# Changing a minibinder against the ECs1072 family phage-associated protein

The starting design was a 64-residue minibinder that laid its first helix across an ECs1072 family phage-associated protein from Enterobacterales. All structures here were modeled, so every effect on binding should be read as a prediction, not a measurement.

Target sequence: MSDYSGLLQAIKKRVCENNGVDIFLLSVPRGDNPRVNQIWQRVAQIFILECVLDKYRMEYGSLYSPLENEKALHHMILGITKWSLPEIRALSFNDCMFIISEHLQGMGLPLHILEYLESLNLPTTSYRLDELSEEDWDPKENSFYL

Starting binder: PLTPEQERRRRLRRVQLIIILFWASYLADDDDDPYEFDLEEVDKVALNDEAFEALAEEIVRKRR

Modelled complex:
């Protein structure tokens, strides 16, 4: 059974540590602090990515090719771009996110995920994320909670 | 007055637009300025499928 609260906490910890933000600031009323809202946006996007990839692995993975870790993301990008696998494997995380962002807008999330996200009271302002650490996404660590 | 089901649908549509807003940030060519959407505008259209989709498309277009 997936542990979404544990997953979110793991993502918060990693993103805050990588980008020099005190994780406590995500626990308090955020007001309009731009940096804290930017971090929440990144945390939420990585959480959503993990949910999307978990669903993707169930649809396209198999016992012999489970699309673990980054392989699900690369497989999705292969379907979108038709680029060679070496080119896809050379992409940075932020470039991967750029490529898949329009595709993710068209992908529905299960109702229980939407309800969980609603409970987080996410910020309603969006910021550039391409300046944030490429180390923010750790699919191997995150898989423990899925 | 909204029914409980309509209230739930409205709350979930706010989340859907927030997610769209977050992903659109990667598509923006001019991304020096933060983008914020108006929750009151969202609430006005939240139960109208065509207006909601038009707002969602406008948000993506504004970030490009």
């Amino acid at each position: 059974m997936s542990d979404y609260s544990g997953l979110l906490q793991a993502i918060k910890k990693r993103v805050c540590e990588n980008n020099g933000v005190d994780i406590f600031l995500l626990s308090v009323p955020r007001g309009d602090n731009p940096r804290v809202n930017q971090i929440w946006q990144r945390v939420a996007q990585i959480f959503i990515l993990e949910c999307v990839l978990d669903k993707y692995r169930m649809e396209y993975g198999s016992l012999y090719s489970p699309l673990e870790n980054e392989k699900a993301l690369h497989h999705m990008i292969l379907g979108i771009t038709k680029w060679s696998l070496p080119e896809i494997r050379a992409l940075s995380f932020n470039d991967c996110m750029f490529i898949i962002s329009e595709h993710l807008q068209g992908m529905g999330l299960p109702l229980h995920i939407l309800e969980y996200l609603e409970s987080l009271n996410l910020p309603t302002t969006s910021y550039r994320l391409d300046e944030l650490s490429e180390e923010d996404w750790d699919p191997k660590e995150n898989s423990f909670y899925l | 007055p909204l029914t409980p089901e309509q209230e739930r649908r409205r709350r979930l549509r706010r989340v859907q637009l927030i997610i769209i807003l977050f992903w659109a940030s990667y598509l923006a060519d001019d991304d020096d300025d933060p983008y914020e959407f108006d929750l009151e505008e969202v609430d006005k259209v939240a139960l109208n499928d065509e207006a909601f989709e038009a707002l969602a498309e406008e948000i993506v277009r504004k970030r490009r």

At one end of that helix, Arg8 and Arg11 formed salt bridges with target Glu115 and Glu118. Binder Leu12, Val15, Ile18 and Ile19 covered a largely nonpolar surface including target Ile48, Leu114, Leu117 and Leu122. Farther along, binder Phe22, Trp23 and Tyr26 met the target helices around Gln41 and Met97. The following loop ran beside a target loop, with Tyr35 and Phe37 hydrogen bonded, backbone to backbone, to target Ser126 and Thr124.

Each step changed the incumbent, the best design so far, and was compared with it.

## Step 1: R11Y, R63K, R64K

R11Y, R63K and R64K produced a large predicted loss and were discarded. The variant could not be placed reliably on the target. Binder Arg11 and Arg64 had paired with target Glu118 and Glu102, while Arg63 made little contact. Lysine preserves charge and tyrosine does not, making R11Y a plausible but unproven cause.

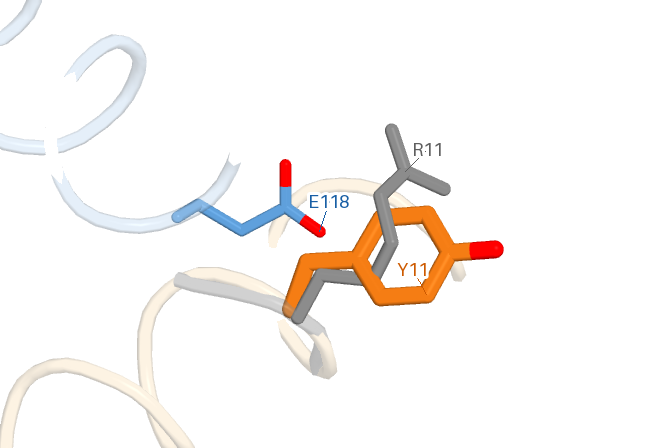
R11Y near target Glu118, with the variant overlaid on the earlier pose, the old side chain gray, the new one orange and the target blue. These views use one predicted model apiece and draw its polar contacts as dashes; the text counts only contacts that most of the models share.

## Step 2: D31E, V60L

With D31E and V60L, predicted affinity was essentially unchanged, and the incumbent stayed. The binder loop lost both salt bridges to target Arg128, from positions 31 and 32, suggesting that they contributed little. In the third helix, Leu60 rested against target Gln105 as valine had.

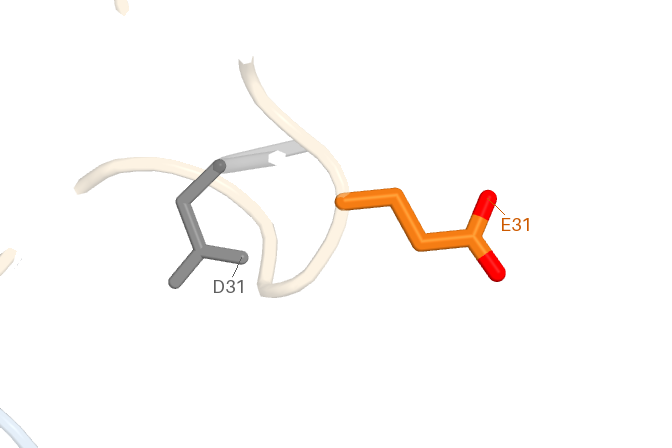
D31E, with the old binder overlaid on the new pose and no target residue near enough to draw.

## Step 3: F22H, W23N, Y26L

The predicted effect of F22H, W23N and Y26L was neutral, so they were not adopted. Binder His22 hydrogen bonded to the backbone of target Pro123 and Thr125, and Asn23 to that of target Leu104. Binder Leu26 touched only target Met97. New polar contacts may have offset the packing surrendered by three large aromatic side chains.

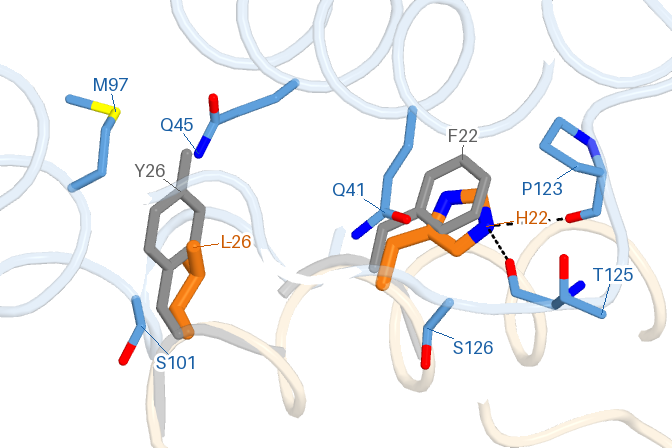
F22H and Y26L among target Gln41, Met97, Pro123 and Thr125.

## Step 4: L21Q, Y26S

L21Q and Y26S were predicted to destabilize the complex and were dropped. Binder Gln21 kept contact with target Ser126 but not Thr125. Binder Ser26 hardly reached target Met97, Phe98 and Ser101, which tyrosine had covered. Both changes removed nonpolar surface from the first helix, probably leaving it less well seated.

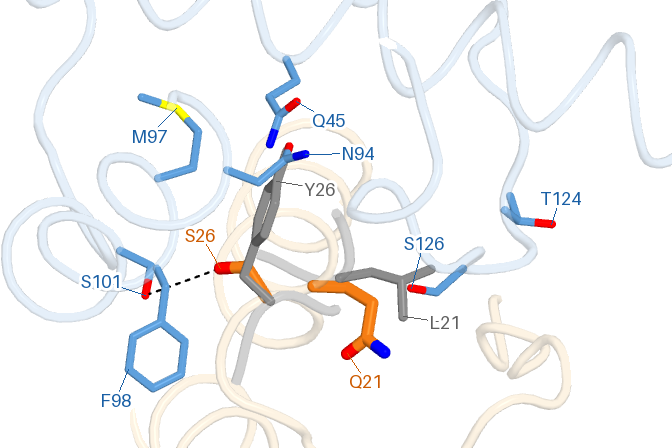
Y26S and L21Q with target Met97, Phe98, Ser101 and Ser126.

## Step 5: F22R, E36G, F37H

Predicted affinity decreased sharply with F22R, E36G and F37H, and the incumbent remained. No dependable bound arrangement emerged. Binder Phe22 had occupied a site lined by target Ala44, Leu122 and Pro123, where burying a charge could be costly. Gly36 might also have loosened the binder loop that paired with the target backbone.

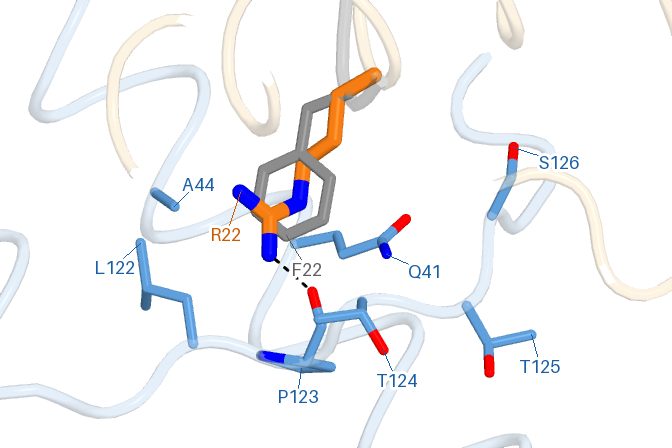
F22R beside target Gln41, Ala44, Leu122 and Pro123.

## Step 6: I19Y, L27K, R64N

The variant carrying I19Y, L27K and R64N was predicted to bind more weakly and was set aside. Binder Tyr19 retained target Ile48 but exchanged Leu117 for Val52. Binder positions 27 and 64 both lost target Glu102, and Ser25 lost its hydrogen bond to target Gln41. The bulkier ring may have shifted the helix, though the missing salt bridge could also have mattered.

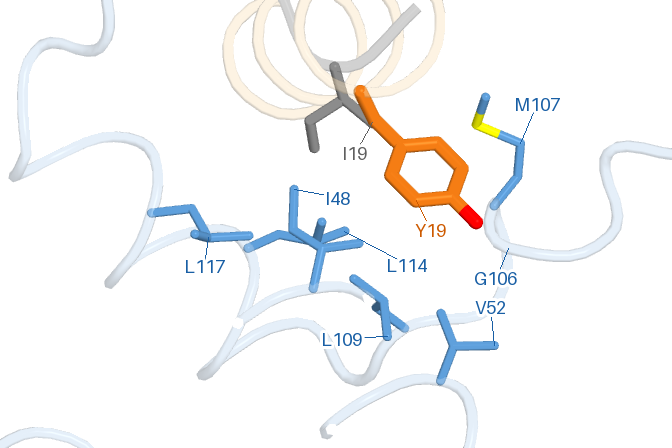
I19Y among target Ile48, Val52, Leu109 and Leu117.

## Step 7: Q16E, W23N, D30E

Q16E, W23N and D30E gave a predicted gain, and this variant became the incumbent. Binder Glu16 added target Met107 to its Leu114 contact. Asn23 traded tryptophan's broad packing for a hydrogen bond to target Gln45, while still touching Leu104. In the binder loop, position 30 gained a backbone hydrogen bond to target Arg128. An amide plausibly suited the partly polar surroundings of position 23, but no single change could be credited.

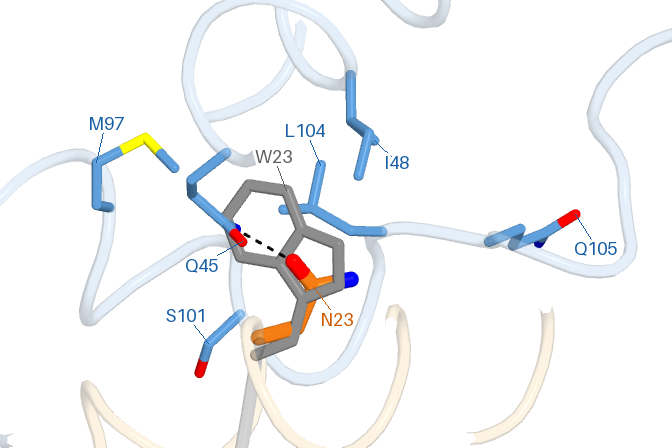
W23N with target Gln45, Ile48, Met97 and Leu104.

## Step 8: V15I, E16P, Y35F

For V15I, E16P and Y35F, the predicted effect was negative, and none was kept. Binder Ile15 and Phe35 added packing, and Pro16 retained its neighbors. However, target Glu118 switched its salt bridge from binder Arg11 to Arg14, and binder Ile18 left target Leu122. Proline cannot donate a helical hydrogen bond, so distortion of the first helix was a reasonable explanation.

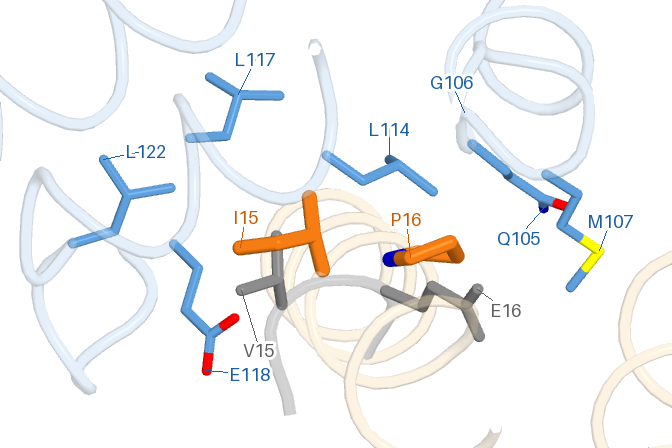
V15I and E16P facing target Met107, Leu114, Leu117 and Glu118.

## Step 9: R8H, E16D, D29L

R8H, E16D and D29L brought a predicted loss, leaving the incumbent in place. Binder His8 replaced the salt bridge to target Glu115 with a hydrogen bond and no longer reached Leu111. The shorter Asp16 only grazed target Met107 and Leu114. New packing between binder Leu29 and target Phe98 apparently did not compensate for this reduced reach.

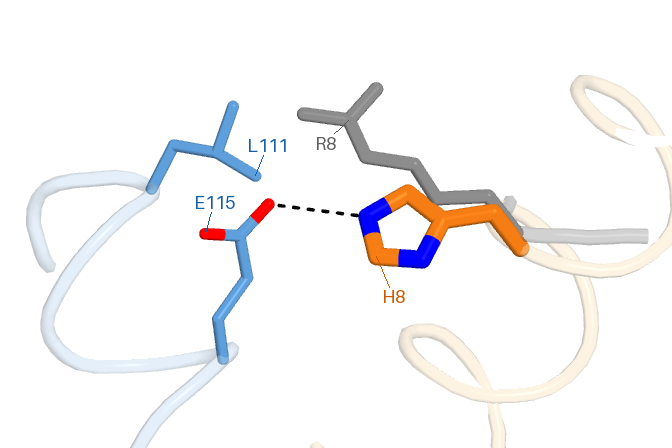
R8H beside target Leu111 and Glu115.

## Step 10: L17A, F22Y, Y26L

Predicted affinity increased with L17A, F22Y and Y26L, and all three were carried forward. Binder Tyr22 kept a ring against target Gln41 and Ala44 and added hydrogen bonds to Gln45 and the Pro123 backbone. Binder Leu26 retained target Met97 but gave up tyrosine's other contacts, including a hydrogen bond to Arg42. Position 17 had no lasting contact in either design. Combining packing with a hydroxyl donor at position 22 may have helped, although that change was never tested alone.

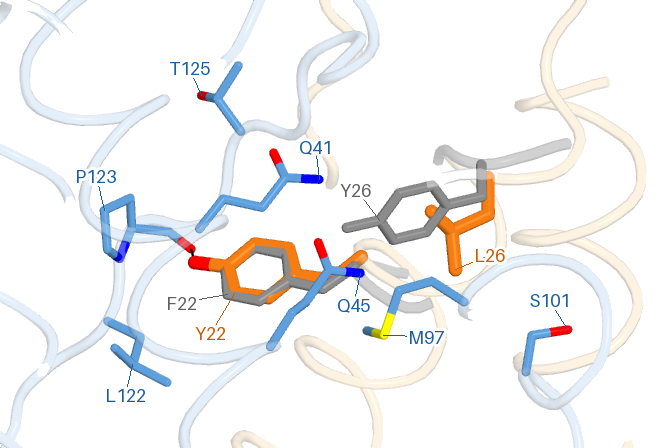
F22Y and Y26L with target Gln41, Gln45, Met97 and Pro123.

## Step 11: D32A, F37L

D32A and F37L were predicted to stabilize the complex, giving a new incumbent. Binder Leu37 preserved the backbone bond to target Thr124 and restored packing there that Phe37 had lost in step 10. Position 32 remained at the fringe of target Arg128. Leucine may have fitted the loop better, but several contacts disappeared elsewhere, so the explanation was incomplete.

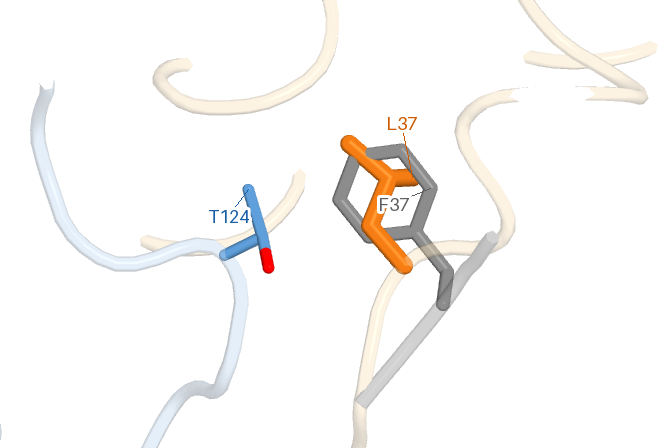
F37L next to target Thr124.

## Step 12: R11E, E30R

The predicted effect of R11E and E30R was strongly negative, and both were rejected. Modeling found no convincing placement. Binder Glu11 would have faced target Glu118, and binder Arg30 would have approached target Arg128. Repulsion between like charges was therefore possible at either site.

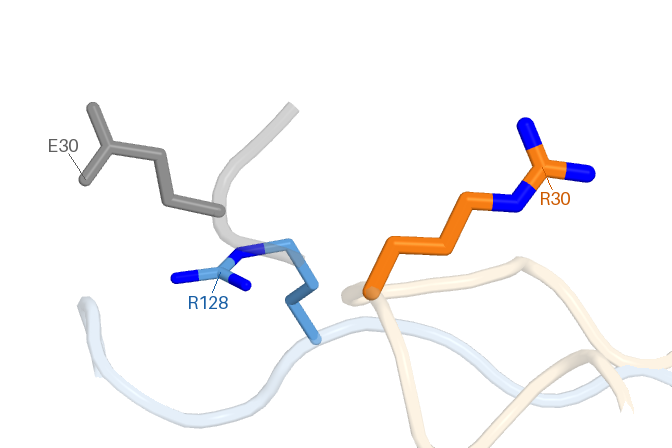
E30R near target Arg128, with the variant overlaid on the earlier pose.

## Step 13: L21D, D29G, E36D

With L21D, D29G and E36D, the design was predicted to bind far more weakly and was not retained. Its position on the target was uncertain. Binder Leu21 and Glu36 had lain against target Ser126 and Thr125, respectively, while Asp29 was peripheral. Short, charged aspartate may have packed poorly at both sites, and it also tends to weaken helices.

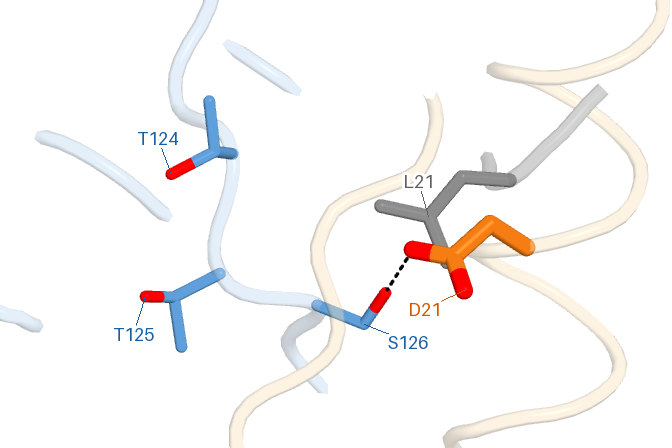
L21D beside target Thr124, Thr125 and Ser126.

## Step 14: I19K, E30P

I19K and E30P left predicted affinity about level, so the incumbent stood. Binder Lys19 lay against target Ile48 and Leu109 and hydrogen bonded to the backbone of Leu104 and Met107. Its hydrocarbon stem apparently substituted for isoleucine while its amine found polar partners. Binder Pro30 kept the backbone bond to target Arg128, which evidently did not require glutamate.

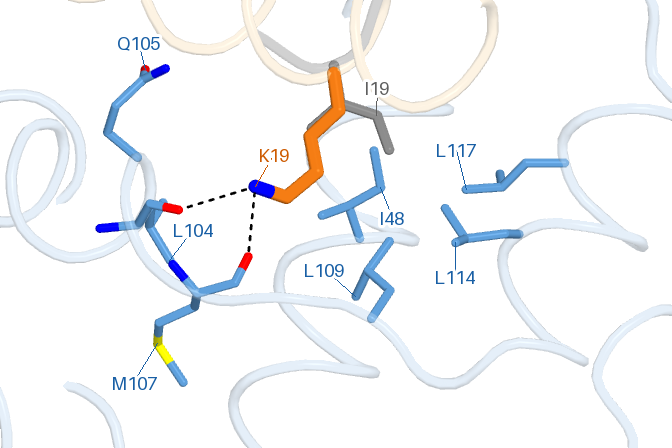
I19K among target Ile48, Leu104, Met107 and Leu109.

## Step 15: R11K, L12M, E30Q

R11K, L12M and E30Q were predicted to destabilize the complex severely and were discarded. No trustworthy complex was obtained. Binder Arg11 had paired with target Glu118, and Leu12 had fitted against target Leu114 and Glu115. Exact side-chain shape may have mattered there, but the old contacts did not explain so large an effect from conservative changes.

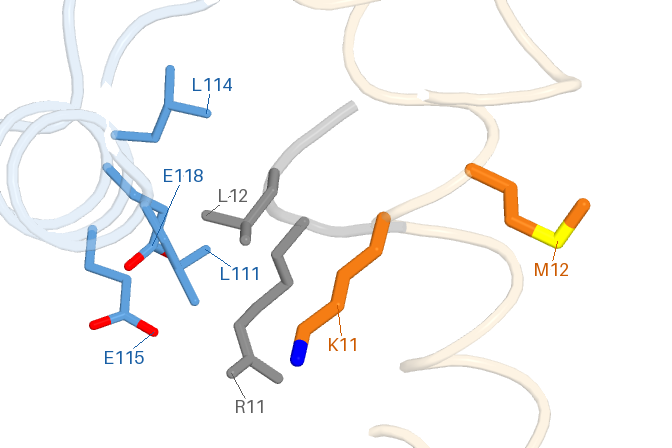
L12M and R11K near target Leu114, Glu115 and Glu118, with the variant overlaid on the earlier pose.

## Step 16: A28Y, E30A, L37F

A28Y, E30A and L37F yielded no clear predicted gain or loss and were not adopted. Binder Tyr28 found no stable partner, and Ala30 maintained the backbone bond to target Arg128. Binder Phe37 lost packing against target Thr124 but kept its backbone bond. This near tie cautioned against crediting step 11 to leucine alone.

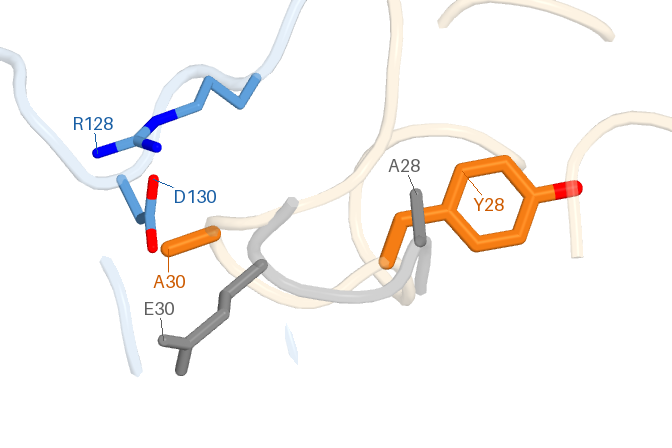
E30A and A28Y with target Arg128 and Asp130.

## Step 17: E16A, E30Q, E36D

E16A, E30Q and E36D caused a large predicted loss, and the incumbent was kept. The bound orientation could not be established. Shortening binder positions 16 and 36 may have removed packing against target Leu114 and Thr125. Position 30 had accepted alanine and proline, but both variants containing Gln30 fared badly, so its role remained unresolved.

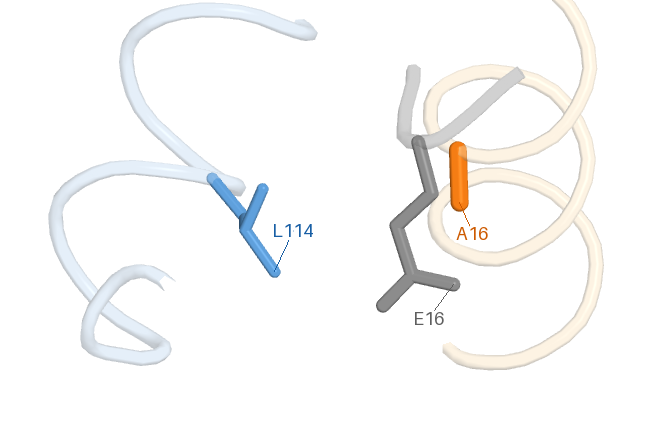
E16A near target Leu114, with the variant overlaid on the earlier pose.

## The final design

The step 11 design was the best overall, with a confidently modeled interface and a large predicted gain over the start. It carried Q16E, L17A, F22Y, W23N, Y26L, D30E, D32A and F37L.

Final binder: PLTPEQERRRRLRRVEAIIILYNASLLADEDADPYELDLEEVDKVALNDEAFEALAEEIVRKRR

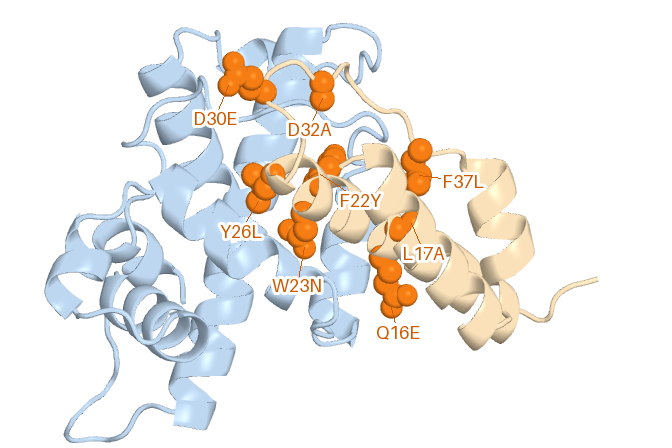
The final complex, with the target pale blue, the binder pale orange and side chains differing from the start as orange spheres.

## What this target wants from a binder

The predictions favored a helix with Arg8 and Arg11 opposite target Glu115 and Glu118, followed by nonpolar packing from binder positions 12, 15, 18 and 21. Position 16 did best with glutamate reaching target Leu114. Position 19 accepted isoleucine or lysine against target Ile48. Farther along, the favored binder combination was Tyr22 for packing and hydrogen bonding, a compact Asn23, and Leu26 against target Met97.

In the binder loop, the models favored backbone pairing from positions 35 and 37 to target Ser126 and Thr124, with Glu36 between them and leucine or phenylalanine at 37.

Predicted losses accompanied every replacement of binder Arg11 or Glu36, as well as proline or shorter residues at 16, tyrosine at 19, polar residues at 21, arginine at 22, serine at 26, and arginine or glutamine at 30. Because changes always came in groups, these are substitutions to avoid provisionally, with their individual effects still uncertain.